The starting design was a 94-residue helical minibinder, modelled with its second and third helices lying across strands and a helix of an XRE family transcriptional regulator from Eubacteriales.

Target: MAKVTGEKRDSLSKVEKGLGVKELKFRLSFGAEDMHYPGEMISGCKLMEKCIDCCTEMCNIRDNGDGGLIVHTEADIVDSVHMLDAVEIICWSIKDGSRSRVYGYEMYKTSEYDQKTDRSEVFDEPVLAVKGTVVFVVDDPQ

Starting binder: SSAEKIKALFKKQAEALKEAEKDYPGEFALKHLREHVQSFVKAPDLSEKVLRNAAAFAMENIKFNLGDIEDPEFQKYYKEMQEVMDELRELLAQ

Computed backbone of the complex, before any changes:
Amino acid sequence: MAKVTGEKRDSLSKVEKGLGVKELKFRLSFGAEDMHYPGEMISGCKLMEKCIDCCTEMCNIRDNGDGGLIVHTEADIVDSVHMLDAVEIICWSIKDGSRSRVYGYEMYKTSEYDQKTDRSEVFDEPVLAVKGTVVFVVDDPQ
Amino acid sequence: SSAEKIKALFKKQAEALKEAEKDYPGEFALKHLREHVQSFVKAPDLSEKVLRNAAAFAMENIKFNLGDIEDPEFQKYYKEMQEVMDELRELLAQ
Repeated sequence: MAKVTGEKRDSLSKVEKGLGVKELKFRLSFGAEDMHYPGEMISGCKLMEKCIDCCTEMCNIRDNGDGGLIVHTEADIVDSVHMLDAVEIICWSIKDGSRSRVYGYEMYKTSEYDQKTDRSEVFDEPVLAVKGTVVFVVDDPQ
Repeated sequence: SSAEKIKALFKKQAEALKEAEKDYPGEFALKHLREHVQSFVKAPDLSEKVLRNAAAFAMENIKFNLGDIEDPEFQKYYKEMQEVMDELRELLAQ
């Protein structure tokens, strides 16, 4: 079980090099545009996009603004996410090659919006929704 | 109406986030935070309660993802975001 916390970020991708950053977190909720109508399940592709963007930001920090090209990803989408569900995304570095970067990512639901009661339920323990890995190849490694 | 006031503030928040994105395109949280509020501006027929929940999440997520960034140039953008969040907070207290 992973508790997602709001850790202080050390760097901005514009001008900073974040070689010491081992883990990055986003906290997001989903809007109406992320699904076709309220109450519907958010596309698994949209969930993966948000996770991989977290990894891309880590790669930008690691390689000074070069997120590279995705060459491989694997994901298990193991729970549904709906409009106004809240999530935390965590990504971390698994492996640095010469030009390859391997990251892990996980998305956890921290609360669910219940359309019938029009209320959100905050989970005592975050619920895993997505778990995966991604591999980037960078042109200008740092 | 309160719903329209929330949407107007979402437009202002999206604009503040977009200005930050221009200078910090590698900060992908900015994109996702902007898309969140924009989706509720564009969507028809949303209840005021949905919009109030969306506003609460927008404020919490902006603070979580961006509130600890210490770069002085970024802080100028964050101050504009805080002004909109203060207006939202006041509206939600009604």

On binder helix 2, F28, K31, H32 and E35 met a charged helical patch comprising target E49, K50, D53 and E57. On helix 3, F57, N61 and N65 followed target R27 to S29. Residues below are the binder's unless labelled as the target's. All structures and effects come from computational prediction, not measurement.

In round 1, H32R+H36D+N65I+L66V was predicted to be highly unfavorable for binding. No reliable pose emerged. H32 had hydrogen-bonded to target K50 and D53, H36 to target S29, and N65 to the target R27 backbone, so several polar anchors changed together.

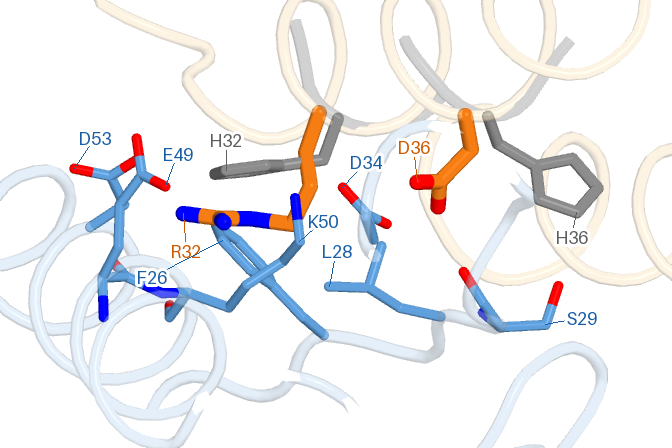
H32R+H36D laid onto the earlier pose near target S29, K50 and D53, with old side chains gray, new ones orange and target residues blue. Only one of the repeated predictions is pictured each time, with dashes for its possible hydrogen bonds; the discussion ignores those that don't recur across predictions.

Judged against the incumbent, still the starting design, D23M+G26A+K31R+F64V conferred much weaker predicted binding in round 2. The pose shifted. R31 kept the salt bridge to target D53 but lost the one to target E49, and the smaller V64 only grazed target R27, where phenylalanine had packed.

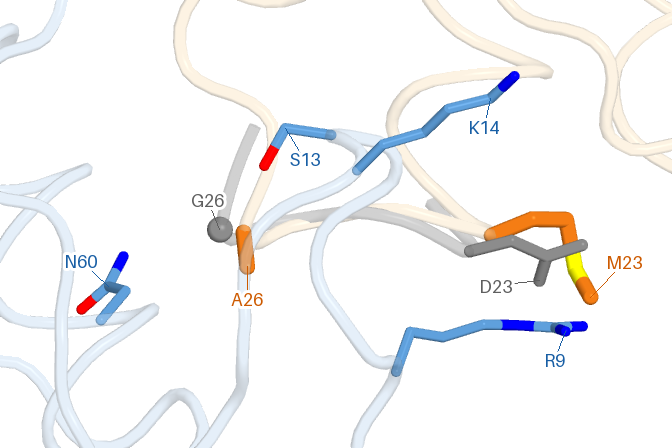
G26A+D23M near target R9, S13, K14 and N60.

Round 3's E70D+F74Q left the modelled binder about as sticky as before and was not kept. D70 lost contact with target K8, while Q74 added a hydrogen bond to the target L12 backbone in a shifted pose. Gains and losses apparently cancelled.

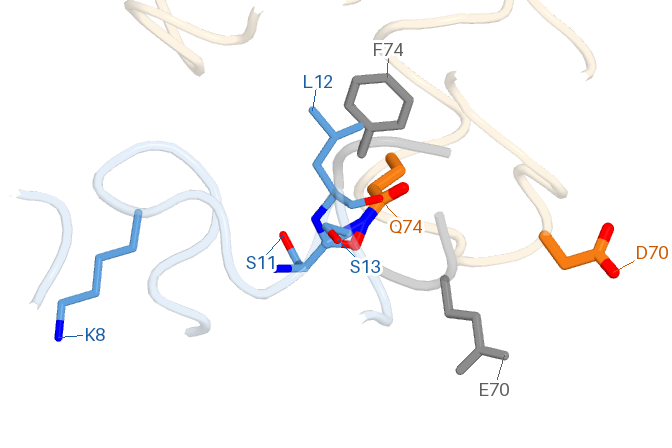
F74Q+E70D near target K8 and L12.

In round 4, H32K+A54G was computed to be strongly unfavorable. The binder could not be placed reliably. Lysine may have been repelled by target K50, a former partner of H32, although glycine could also have loosened helix 3.

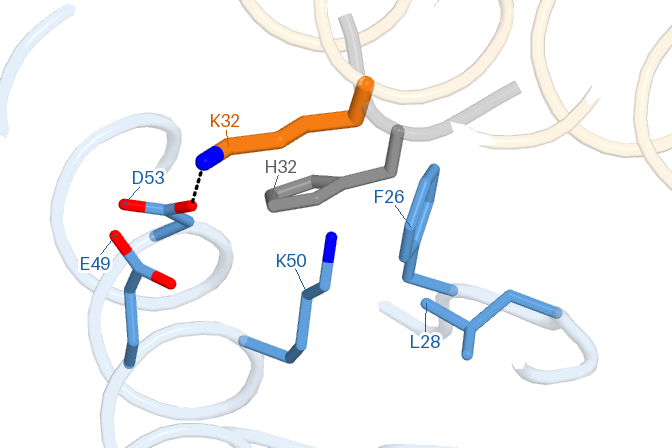
H32K near target E49, K50 and D53.

Compared with the incumbent, round 5's Y24I+A43V sharply diminished predicted binding. Y24 had rested against target L12, and A43 had only brushed target A32. Such modest contacts do not explain why the pose became uncertain.

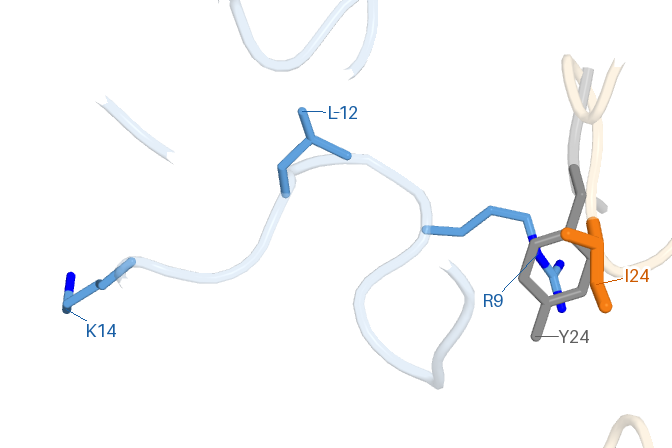
Y24I near target R9, L12 and K14.

In round 6, Y24F+H32D+N53H+Y77H made the binder stickier in the prediction, giving a new incumbent. D32 formed a salt bridge with target K50 despite lying near the like-charged target D53. H53 packed against target Y113, F24 moved from target L12 to target S11 and S13, and H77 made no steady contact. The charge pair plausibly helped, but was not tested alone.

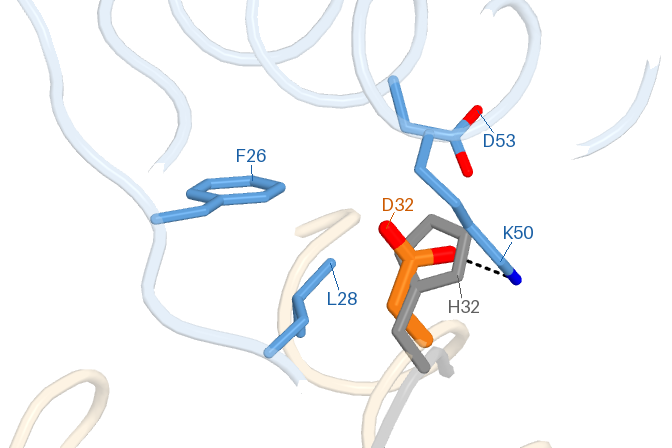
H32D near target L28, K50 and D53.

Round 7's E27F+F28Y+K31H+D32E was predicted to be very unfavorable, leaving no dependable pose. It replaced E27, which had hydrogen-bonded to target S13, and three residues facing the target helix. Histidine, usually neutral, would poorly replace K31 in its salt bridges to target E49 and D53.

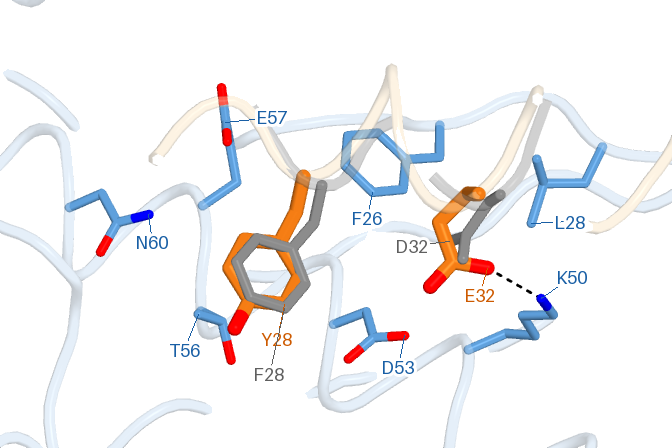
D32E+F28Y near target K50, D53, T56 and E57.

Against the incumbent, F28G+D32N+K49E+A54L greatly reduced computed binding in round 8, and the pose was unresolved. Glycine removed the ring lying on target D53 and T56, asparagine removed a charge paired with target K50, and glutamate put an acid where K49 had touched target D118. Any of these could have hurt.

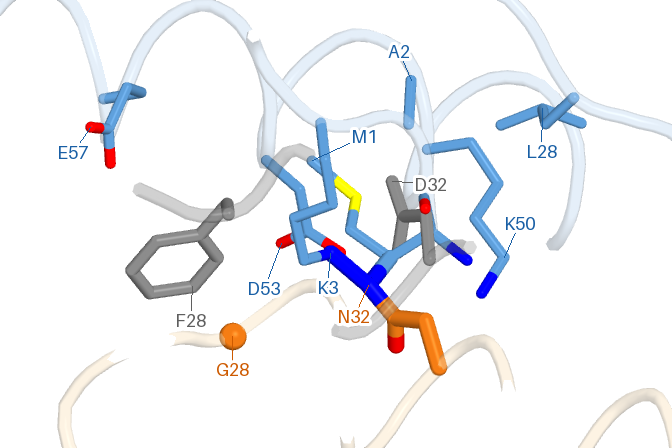
D32N+F28G near target K50, D53 and E57.

In round 9, F28E alone rendered the modelled binder far less sticky, with no trustworthy pose. The likely reason is that it traded hydrophobic packing for a negative charge beside target D53 and E57.

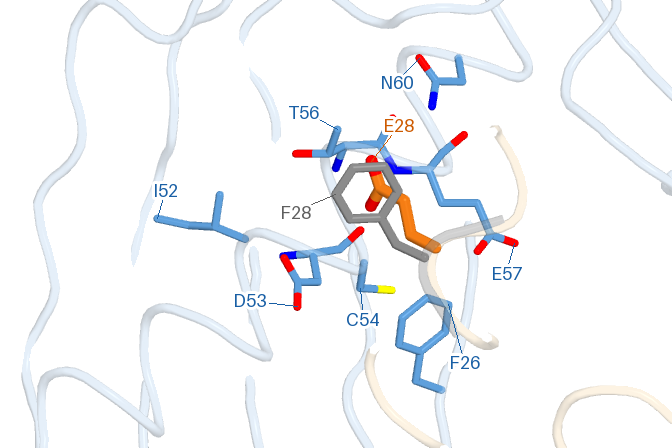
F28E laid onto the earlier pose near target D53, T56 and E57.

Round 10's A29V was favorable for predicted binding and was carried forward. Like alanine, valine touched target F26 and hydrogen-bonded through its backbone to target E57. Its extra methyl groups probably fitted more snugly against the aromatic ring. Elsewhere, H53 gained packing against target D118.

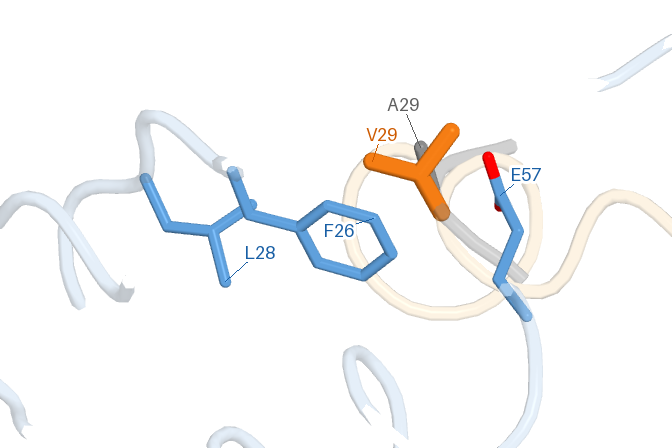
A29V near target F26, L28 and E57.

Judged against this incumbent, E35R diminished predicted binding in round 11. Position 35 swapped its salt bridge with target K50 for one with target E49, while K31 lost its own bridge to that glutamate. Arginine seems to have competed with a neighbor while abandoning a useful partner.

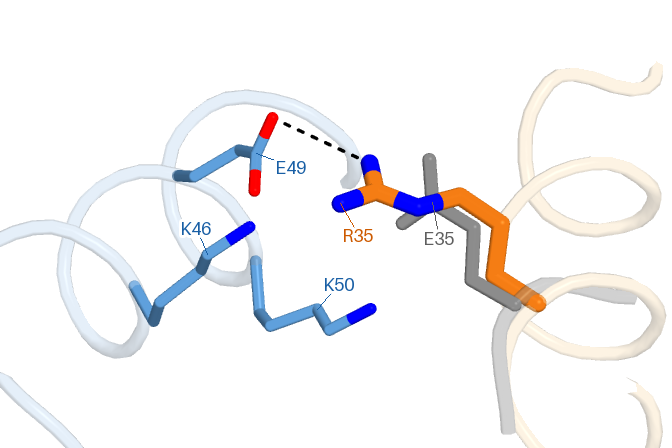
E35R near target K46, E49 and K50.

In round 12, F40Y+F57H rendered the binder stickier in the model, and both were kept. The rings retained most of their packing and added hydrogen bonds: Y40 to the target F30 backbone, H57 to target S29 and the target L84 backbone. Binder H36 lost its bond to target S29. Polar aromatics may suit these strands because they can cover surface and satisfy exposed backbone groups together.

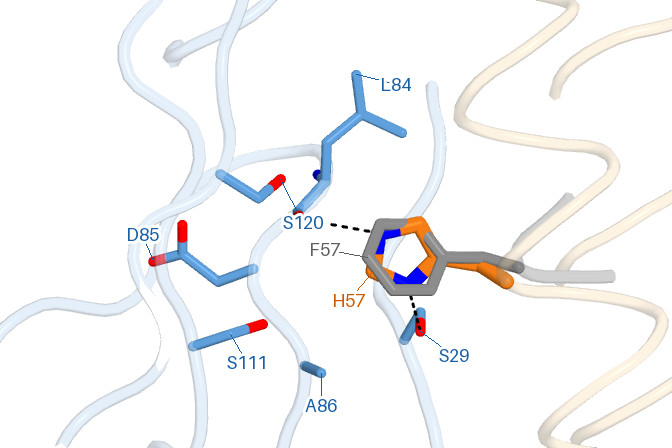
F57H near target S29, L84 and A86.

Round 13's E35A+N61Q was computed to be highly unfavorable. Alanine gave up the salt bridge to target K50. The longer Q61 still lay against target R27 and L28, but both it and H57 lost their hydrogen bonds to target S29. Either mutation could have driven the drop.

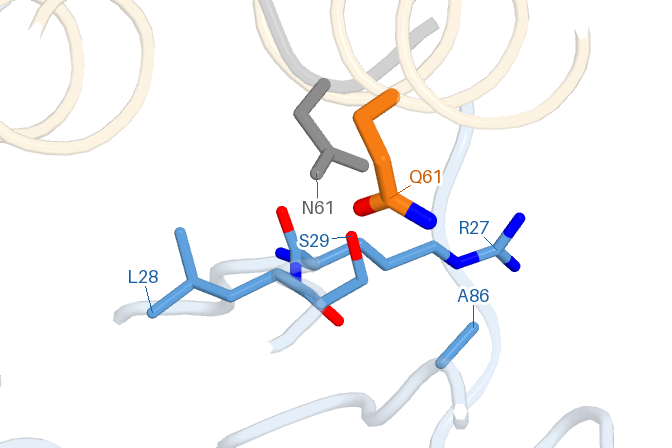
N61Q near target R27, L28 and S29.

Relative to the incumbent, E27M+K49S improved predicted binding in round 14 and was adopted. M27 packed against target R9, giving up hydrogen bonds to target S13 but removing a negative charge near target E57. S49 hydrogen-bonded to target D118, which lysine had merely rested against. Less repulsion and the new bond may both have contributed.

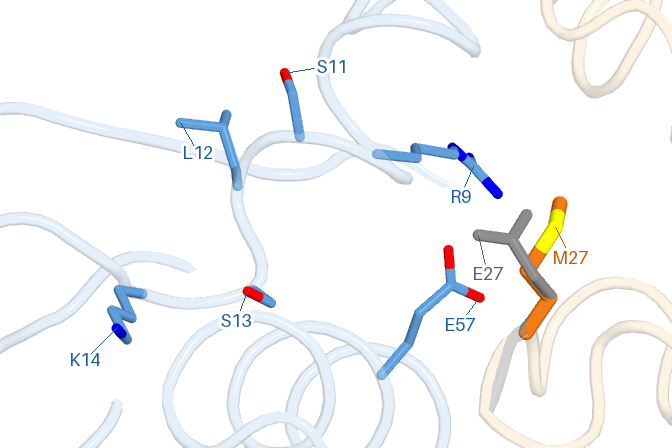
E27M near target R9, S13 and E57.

Round 15's F28M+L46T made the modelled binder no more or less sticky, so the incumbent stayed. Methionine covered target D53 and T56 as phenylalanine had, suggesting that hydrophobic bulk matters more here than aromaticity. T46 lost leucine's contact with target H36.

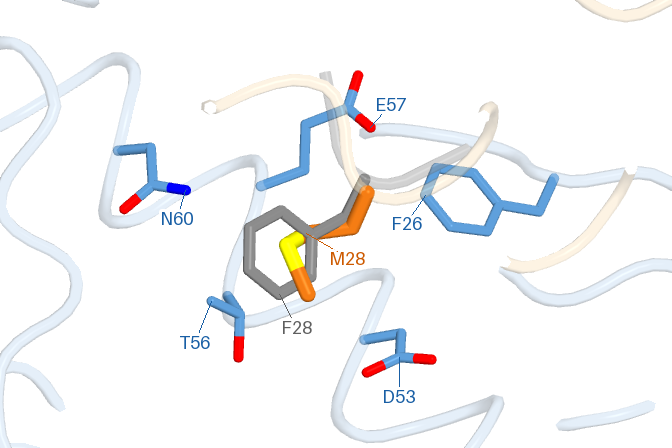
F28M near target D53, T56 and E57.

In round 16, V29A+H57F was unfavorable for predicted binding. These reversions shrank the side chain against target F26 and removed histidine's hydrogen bonds to target S29 and L84. That agreed with rounds 10 and 12, without isolating position 57.

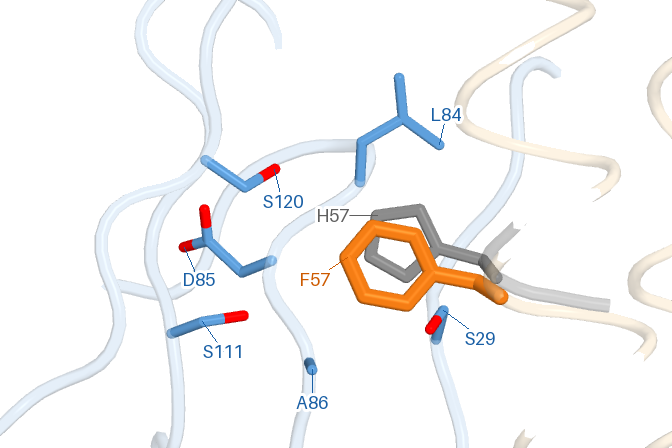
H57F near target S29, L84 and A86.

Set against the incumbent, round 17's S39G+L46F brought essentially no change in predicted binding and was not kept. F46 spread over target A32, M35 to P38 and M83, and G39 made a backbone hydrogen bond with target E33. However, Y40 lost its bond to target F30 and its packing against target L84, perhaps offsetting the gains.

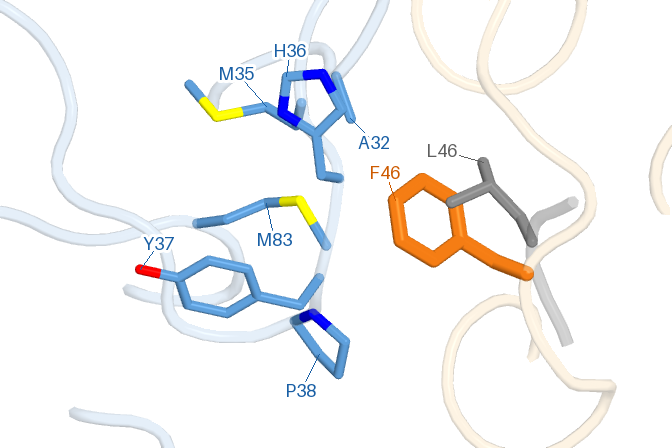
L46F near target H36, Y37, P38 and M83.

The best design overall came from round 14 and was predicted to bind far better than the start. It carried Y24F+E27M+A29V+H32D+F40Y+K49S+N53H+F57H+Y77H.

Final binder: SSAEKIKALFKKQAEALKEAEKDFPGMFVLKDLREHVQSYVKAPDLSESVLRHAAAHAMENIKFNLGDIEDPEFQKHYKEMQEVMDELRELLAQ

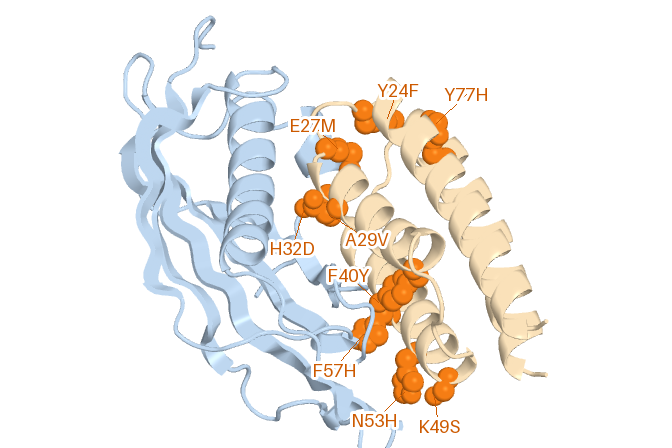
The final complex, with the target pale blue, the binder pale orange and side chains that differ from the start as orange spheres.

Around this target's charged helix, the predictions favor hydrophobic bulk at binder position 28 (phenylalanine, or apparently methionine) and valine at 29 against target F26. They also favor matched charges, with K31 facing target D53, and D32 and E35 facing target K50. Along the target's strands and adjoining loops, they favor side chains that both pack and hydrogen-bond: Y40, H53, H57, N61 and N65. An uncharged M27 and a small polar S49 did well together.

The clearest things to avoid are glutamate at 28 and arginine at 35, each tested alone. Basic residues at 32, and alanine at 35 with glutamine at 61, also fared badly in the predictions, though only combinations were tried. Extra contact at the rim, as with F46, did not guarantee a predicted gain.